User: The target is 30S ribosomal protein S17 from Mycoplasma.

Target sequence: MEGEGQVRRAKVLTGQVIAVRPKTIVVRIRRIYRIPKYGKLKIKYKKCHAHDERNIAKIGETVSIRATRARSALKRWSLIVPNSEVSSSK

Starting minibinder: SARAERLERMAERIMDEFMRRFFRAVRSGDLREMRRLRRRYGGSRAFRRAYRRFRRRYRRLRRAGYSSNDMILRLAPYADAIANAMVRIEAQQ

Predicted starting complex, target first:
């Protein structure tokens, strides 16, 4: 029973790349909340720092990121590489 | 670096301003603010495609009688595509 509950619990988020740095991207994640009392929506944004080993992501792209253990104070995510980027070795 | 920071701030400003424009448009039922973006970005095929998809979806939801809140939730990904195209254009400048 040990270990079963924590295997493959990595959360996947999707958002827009707003910054590119060496081996790192900043991804803007939209979070939408309903305010129960008034029925209004509230939108908040969160910036996630994700590892991009090959620096393949570019500003203005929609990307997916997977939770990882922390690489630094802020970098707790990794870029999920699209299959099309893997086939460049033809 | 200072350049990377400037691009990040630019992207945030574009996305924030666009999302406010999007909310106003859906709540008012008037797409004029969003349509005006075509003056600056309408030369881009990616922008035109994203805007056309948004407008088509908007009209379908409006005809079906969805509330503004439900429309915002369903349209948000289409709005994101427009904002992405805008950021890409500005990042190339």
């Amino acid at each position: 029973m040990e270990g079963e509950g924590q295997v493959r619990r990595a959360k996947v988020l999707t958002g827009q790349v707003i910054a590119v740095r060496p081996k790192t991207i900043v991804v803007r994640i939209r979070r939408i909340y309903r305010i129960p009392k008034y029925g209004k929506l509230k939108i908040k944004y969160k910036k996630c720092h994700a590892h991009d080993e090959r620096n393949i992501a570019k500003i203005g792209e929609t990307v997916s990121i997977r939770a990882t253990r922390a690489r630094s104070a802020l970098k707790r995510w990794s870029l999920i590489v699209p299959n099309s980027e893997v086939s460049s070795s033809k | 670096s200072a350049r990377a920071e400037r691009l990040e701030r630019m992207a945030e400003r574009i996305m924030d301003e666009f999302m406010r424009r999007f909310f106003r448009a859906v709540r008012s039922g008037d797409l004029r603010e969003m349509r005006r973006l075509r003056r600056r970005y309408g030369g881009s095929r990616a922008f035109r495609r994203a805007y056309r998809r948004f407008r088509r979806r908007y009209r379908r939801l409006r005809r079906a009688g969805y509330s503004s809140n439900d429309m915002i939730l369903r349209l948000a990904p289409y709005a994101d595509a427009i904002a992405n195209a805008m950021v890409r254009i500005e990042a190339q400048q």

Model: All structures and outcomes here are computed predictions, untested by experiment.

User: Does N to E at position 69, in the binder's fourth helix, improve predicted binding?

Model: No, it is predicted to bind worse. Binder N69 hydrogen-bonds to the backbone of target G39 and rests against target L41. Glutamate is longer, charged and unable to donate a side-chain hydrogen bond, but the design has no reliable pose to show which difference matters. The starting design remains the incumbent.

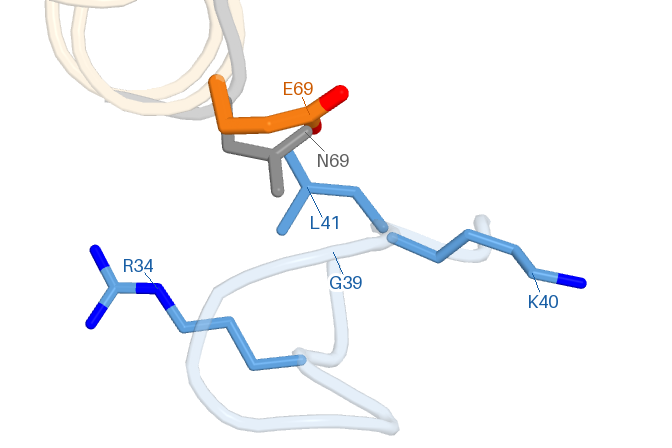
N to E at position 69, with the old side chain gray, the new one orange, and target R34, G39, K40 and L41 blue. Throughout, dashed lines are the polar contacts of just the one model drawn; the text goes by what most predictions agree on, which may be fewer bonds.

User: Would E to I at position 8, together with N to E at position 69, hurt the binder's modelled grip?

Model: Yes, predicted binding weakens greatly. Binder E8, in the first helix, lies against target I18 and A19 and forms salt bridges with target R21 and K47. No dependable pose emerges. The pair does worse than the position 69 edit alone, suggesting that isoleucine's hydrophobic surface cannot replace those charge pairs.

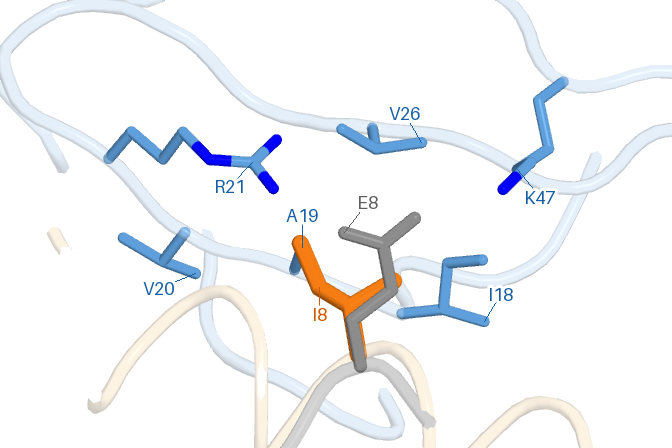
E to I at position 8, laid onto the earlier pose, with target I18, A19, V20, R21, V26 and K47.

User: True or false: F to A at position 18 weakens predicted binding.

Model: False, the design is predicted to bind far more strongly. Neither side chain at this first-helix position touches the target consistently. Elsewhere, binder N84 shifts its packing from target Q16 to E61, and binder A91 eases away from target I59. These small changes do not explain the gain, though removing a bulky ring might let the helices settle differently. This design becomes the incumbent, carrying A18 forward.

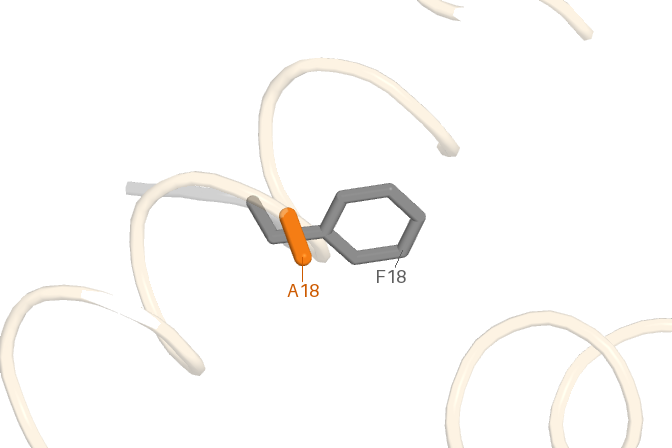
F to A at position 18, with no target residue near enough to draw.

User: With L to S at position 73, is the design expected to bind more tightly than the incumbent?

Model: No, predicted binding is weaker. Binder L73, in the fourth helix, nestles against target I32 and L41, whereas serine only grazes them. A small polar side chain probably leaves this hydrophobic patch poorly covered.

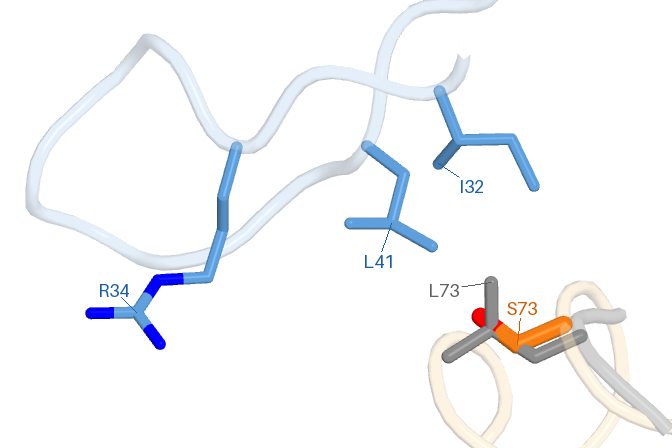
L to S at position 73, with target I32, R34 and L41.

User: Would a design with M to I at position 15 and E to I at position 33 be expected to outcompete the incumbent?

Model: Yes, plausibly it would, as predicted binding improves. Binder M15, in the first helix, contacts target Q16, I18 and R28; the branched isoleucine meets target Q16 and Y45, and binder E12 now leans on target R28. Position 33, in the second helix, has no lasting target contact before or after. Repacking around position 15 is a possible cause, but neither edit is isolated. Both join A18 in the new incumbent.

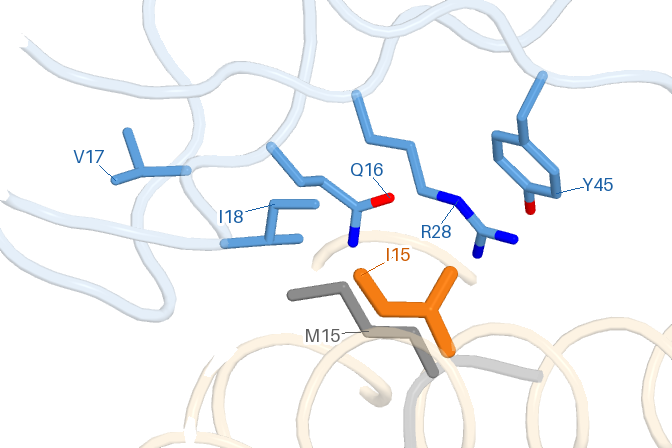
M to I at position 15, with target Q16, V17, I18, R28 and Y45.

User: What is the predicted effect of L to Y at position 73 plus R to Y at position 88?

Model: Negative, strongly so. Binder L73 covers target I32 and L41, while binder R88, further along the fourth helix, hydrogen-bonds to the backbone of target G60. The edited binder sits differently, with its Y73 against target I18, A19, V26 and K47 and its Y88 lacking a stable partner. The rings may not fit the original arrangement, though either edit could be responsible.

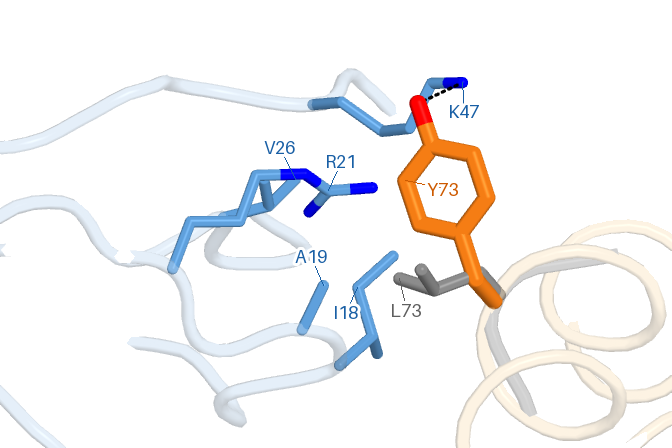
L to Y at position 73, with the old binder laid onto the new pose beside target I18, A19, R21, V26 and K47.

User: Do A to S at position 76 and D to N at position 80 improve predicted binding?

Model: No, the design is predicted to bind far worse. In the fourth helix, binder A76 skims target R30 and I32, while binder D80 forms a salt bridge with target R30 and a backbone hydrogen bond with target Q16. The pose changes, putting binder N80 against target R28 and Y45 and binder S76 near target I18 and R28. Losing the charge pair is a plausible cause, but the serine may contribute.

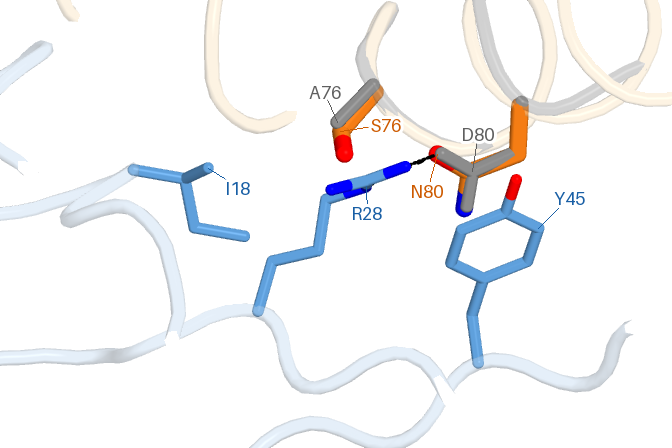
D to N at position 80 and A to S at position 76, with the old binder laid onto the new pose beside target I18, R28 and Y45.

User: Would I to N at position 15 with D to N at position 80 hurt the modelled grip?

Model: Yes, predicted binding falls sharply, and no trustworthy pose remains. The edits replace the hydrophobic side chain facing target Q16 and Y45 and neutralize the partner of target R30. Both designs containing binder N80 fare badly, which hints that the charge matters, although neither tests it alone.

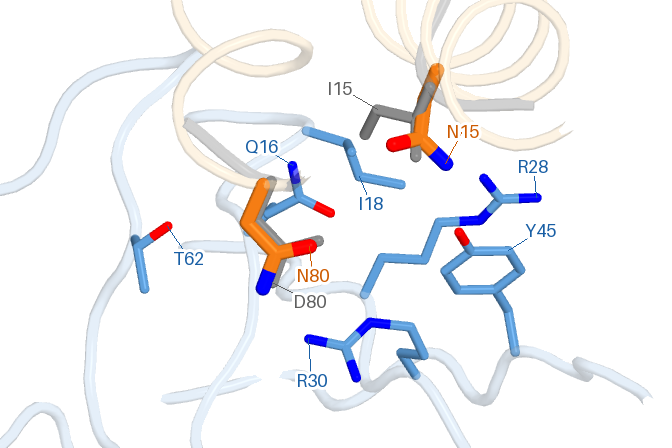
I to N at position 15 and D to N at position 80, laid onto the earlier pose, with target Q16, I18, R28, R30, Y45 and T62.

User: True or false: E to D at position 12 with D to E at position 80 weakens predicted binding.

Model: False; predicted binding barely shifts. In the first helix, binder D12 keeps the salt bridge to target K47 and adds one to R28, but gives up packing against target I18 and R28. The longer binder E80 retains target Q16 and R30 and reaches target Y45 with a hydrogen bond. Nearby packing also reshuffles, so gains and losses may cancel. The incumbent stays.

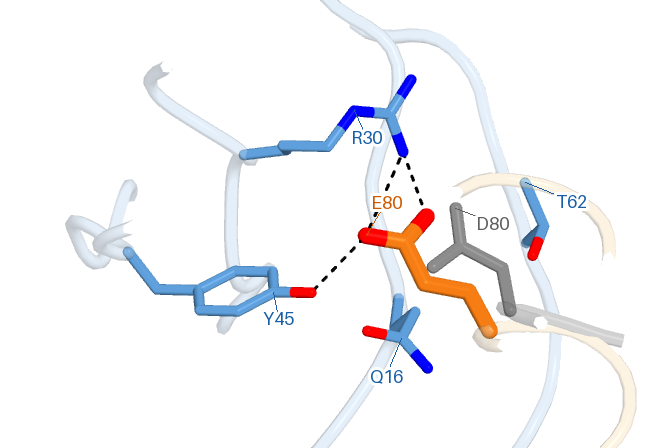
D to E at position 80, with target Q16, R30, Y45 and T62.

User: With A to S at position 83, is the design expected to bind more tightly than the incumbent?

Model: No, predicted binding is essentially unchanged. Binder A83, in the fourth helix, only brushes target Q16, and serine adds a hydrogen bond to it. That bond may merely repay the cost of taking both polar groups out of water. The edit is not kept.

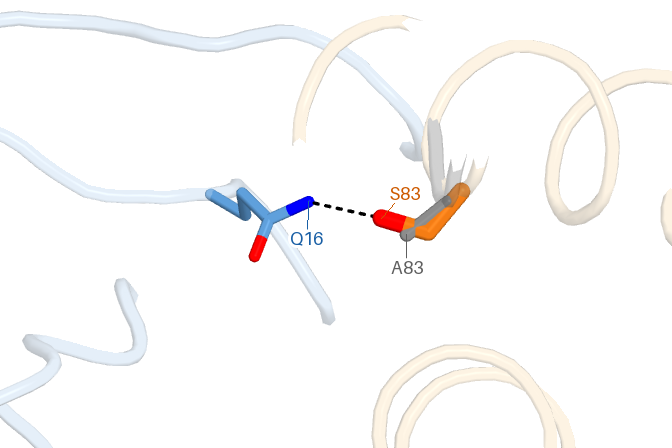
A to S at position 83, with target Q16.

User: Would a design with only E to D at position 12 be expected to outcompete the incumbent?

Model: No, plausibly it would lose, as predicted binding is weaker. Binder D12 again pairs with target R28 and K47, but lacks the packing of E12 against target I18 and R28. Glutamate's extra carbon seems worth more than the added salt bridge. This also suggests that binder E80 offsets the loss when the two edits come together.

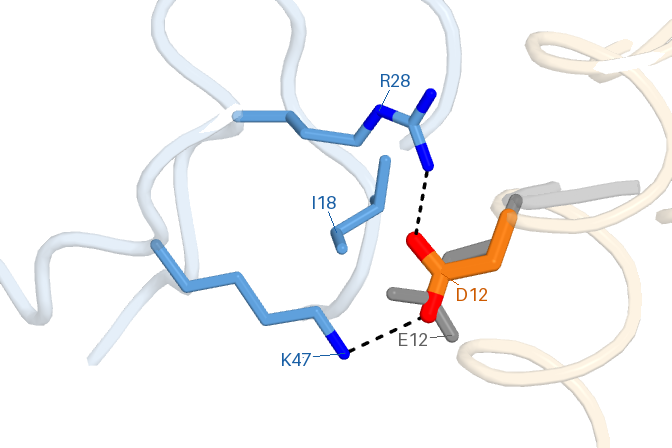
E to D at position 12, with target I18, R28 and K47.

User: What is the predicted effect of D to Q at position 16?

Model: Negative, by a wide margin. Binder D16, in the first helix, forms a salt bridge with target R28. With neutral glutamine the binder adopts another pose, where the new side chain hardly reaches the target's Q16. The charge pair probably helps hold this helix in place.

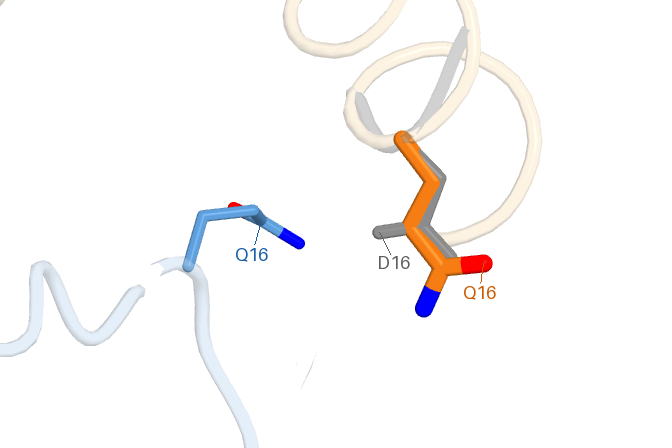
D to Q at position 16, with the old binder laid onto the new pose beside target Q16.

User: Do M to S at position 19 and N to L at position 69 improve predicted binding?

Model: No, the design is predicted to bind worse. Binder M19, in the first helix, rests on target I43, while serine only grazes target Y45. Binder L69 still meets target L41 but cannot hydrogen-bond to target G39. Binder E12 and I15 also lose packing against target R28 and Y45 respectively, and binder R27 loses its bond to the backbone of target L41. Either edit could account for the decline.

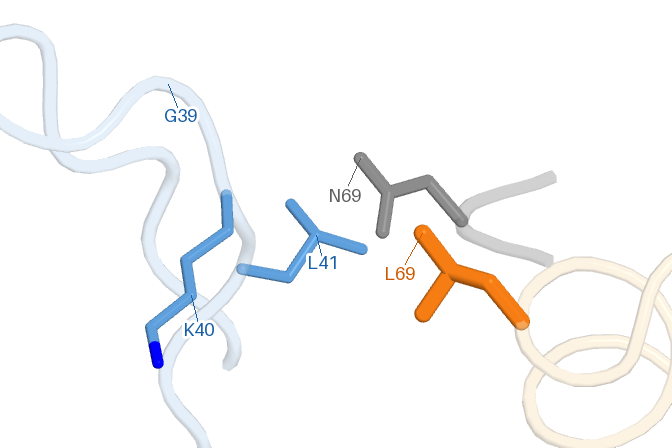
N to L at position 69, with target G39, K40 and L41.

User: Would I to Y at position 15 with N to E at position 84 hurt the modelled grip?

Model: Yes, predicted binding is much weaker, with no convincing pose. Binder I15 fits against target Q16 and Y45, where tyrosine may be too bulky. Binder N84, in the fourth helix, hydrogen-bonds to target Q16 and T62 beside target E61, which could repel a glutamate. The two effects cannot be separated here.

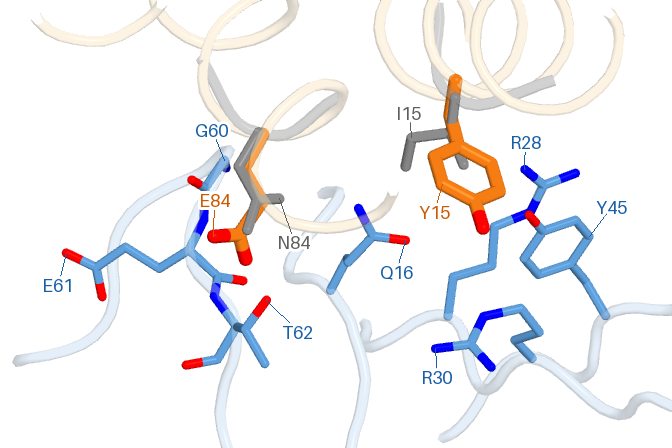
I to Y at position 15 and N to E at position 84, laid onto the earlier pose, with target Q16, R28, R30, Y45, G60, E61 and T62.

User: True or false: A to V at position 11 with D to L at position 16 weakens predicted binding.

Model: True, it becomes far weaker in the prediction, and the binder cannot be placed reliably. Binder A11 sits against target I18, where valine might crowd the first helix. Leucine removes the salt bridge from binder D16 to target R28. That echoes the glutamine result, although valine may share the blame.

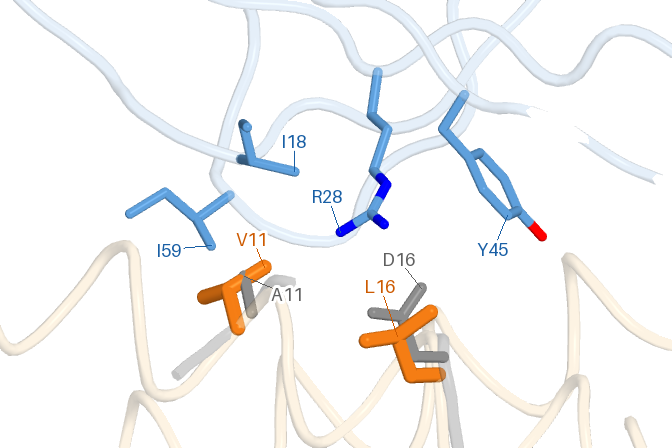
A to V at position 11 and D to L at position 16, with target I18, R28, Y45 and I59.

User: With E to K at position 12, is the design expected to bind more tightly than the incumbent?

Model: No, predicted binding is far weaker. Binder E12 pairs with target K47 and lies along target I18 and R28, so lysine brings a positive charge to an already positive patch. Repulsion probably drives the change of pose, which leaves binder K12 just skimming target I32.

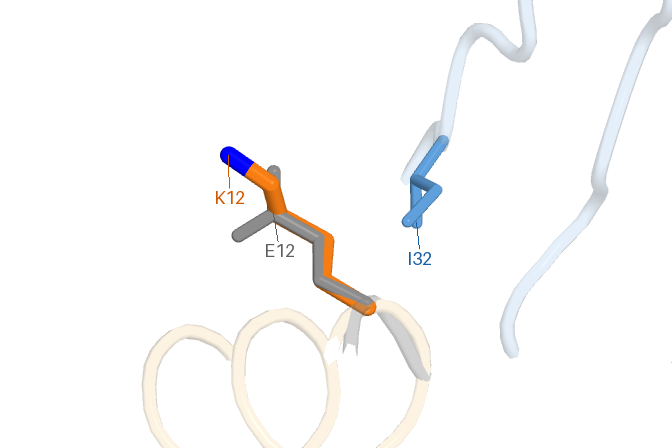
E to K at position 12, with the old binder laid onto the new pose beside target I32.

User: Would a design with L to Q at position 37 be expected to outcompete the incumbent?

Model: Plausibly not; they look evenly matched in the predictions. Neither residue at this second-helix position keeps contact with the target, which may be why a polar replacement is tolerated. The incumbent stays.

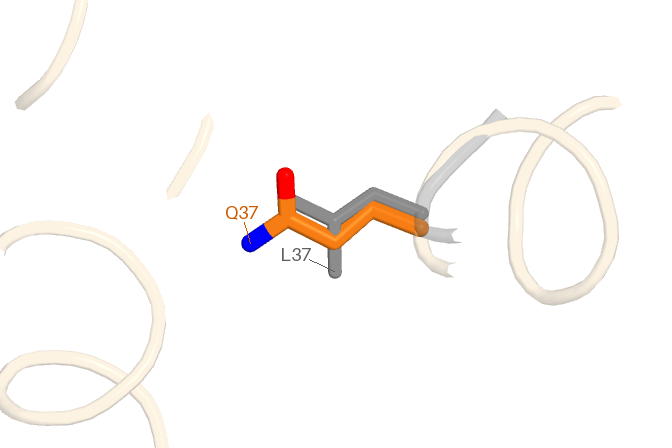
L to Q at position 37, with no target residue near enough to draw.

User: What is the predicted effect of N to T at position 69 plus A to G at position 76?

Model: Neutral. Binder T69 stays against target L41 without the hydrogen bond to target G39, and binder G76, like the alanine, makes only glancing contact. Binder E12, I15 and R27 lose the same contacts as in the design with S19 and L69. Those contacts and the bond to target G39 therefore seem dispensable, and that earlier decline may instead reflect the missing methionine or leucine's shape. Neither edit is kept.

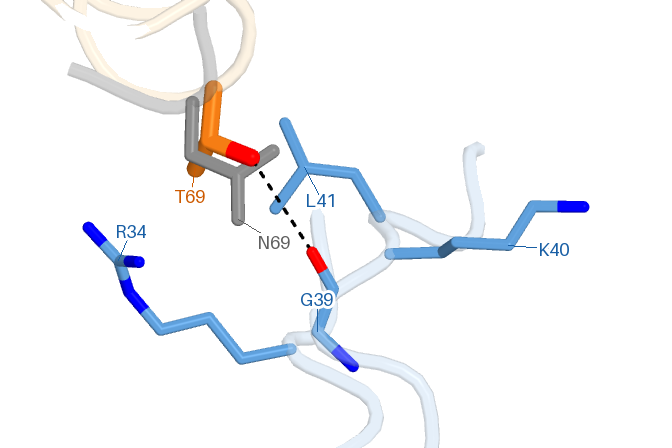
N to T at position 69, with target R34, G39, K40 and L41.

User: Do A to S at position 83 and A to V at position 91 improve predicted binding?

Model: No, the design is predicted to bind far worse. Binder A83 and A91 lightly touch target Q16 and I59 respectively. In the altered pose, binder S83 brushes target Y45 and binder V91 lies against target L41. Since the serine alone is neutral, valine is implicated, by itself or in combination. Its branched side chain may fit poorly at this end of the fourth helix or favor another hydrophobic patch.

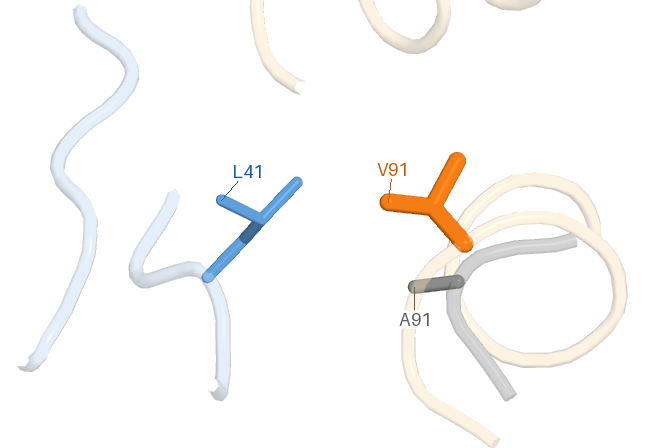
A to V at position 91, with the old binder laid onto the new pose beside target L41.

User: Which design is best overall?

Model: It is the incumbent with F to A at position 18, M to I at position 15 and E to I at position 33, which is predicted to bind far better than the start.

Its sequence is: SARAERLERMAERIIDEAMRRFFRAVRSGDLRIMRRLRRRYGGSRAFRRAYRRFRRRYRRLRRAGYSSNDMILRLAPYADAIANAMVRIEAQQ

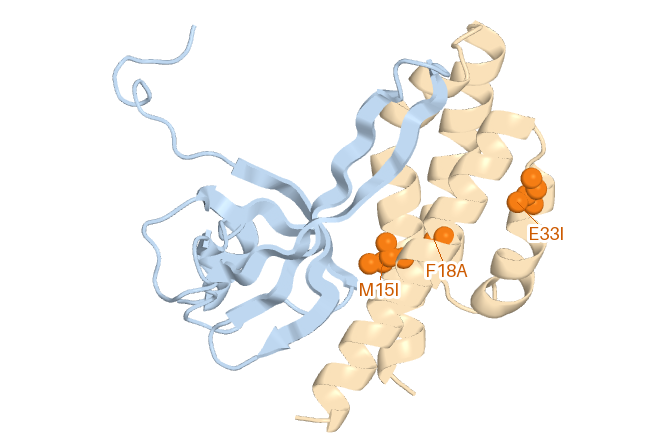
The final complex, with the target pale blue, the binder pale orange and the side chains that differ from the start as orange spheres.

User: What does this target want from a binder?

Model: The predictions favor two helices laid across the target's strands, with acidic side chains facing its basic ones. Binder E8 pairs with target R21 and K47, binder E12 with target K47, binder D16 with target R28, and binder D80 with target R30. Position 12 prefers glutamate's length, while position 80 appears to accept either acid.

They also favor hydrophobic cover from binder I15, M19, F23, I72 and L73 over target Y45, I43, L41 and I32. Binder N84 and R88 supply hydrogen bonds around target Q16, T62 and G60, beside binder V87 on target I59. Away from the interface, alanine is strongly preferred to phenylalanine at binder position 18.

The predictions argue against neutralizing or reversing those acids, and against serine at binder position 73, glutamate at 69 and probably valine at 91. An extra hydrogen bond or salt bridge does not by itself promise better predicted binding, especially when it costs packing.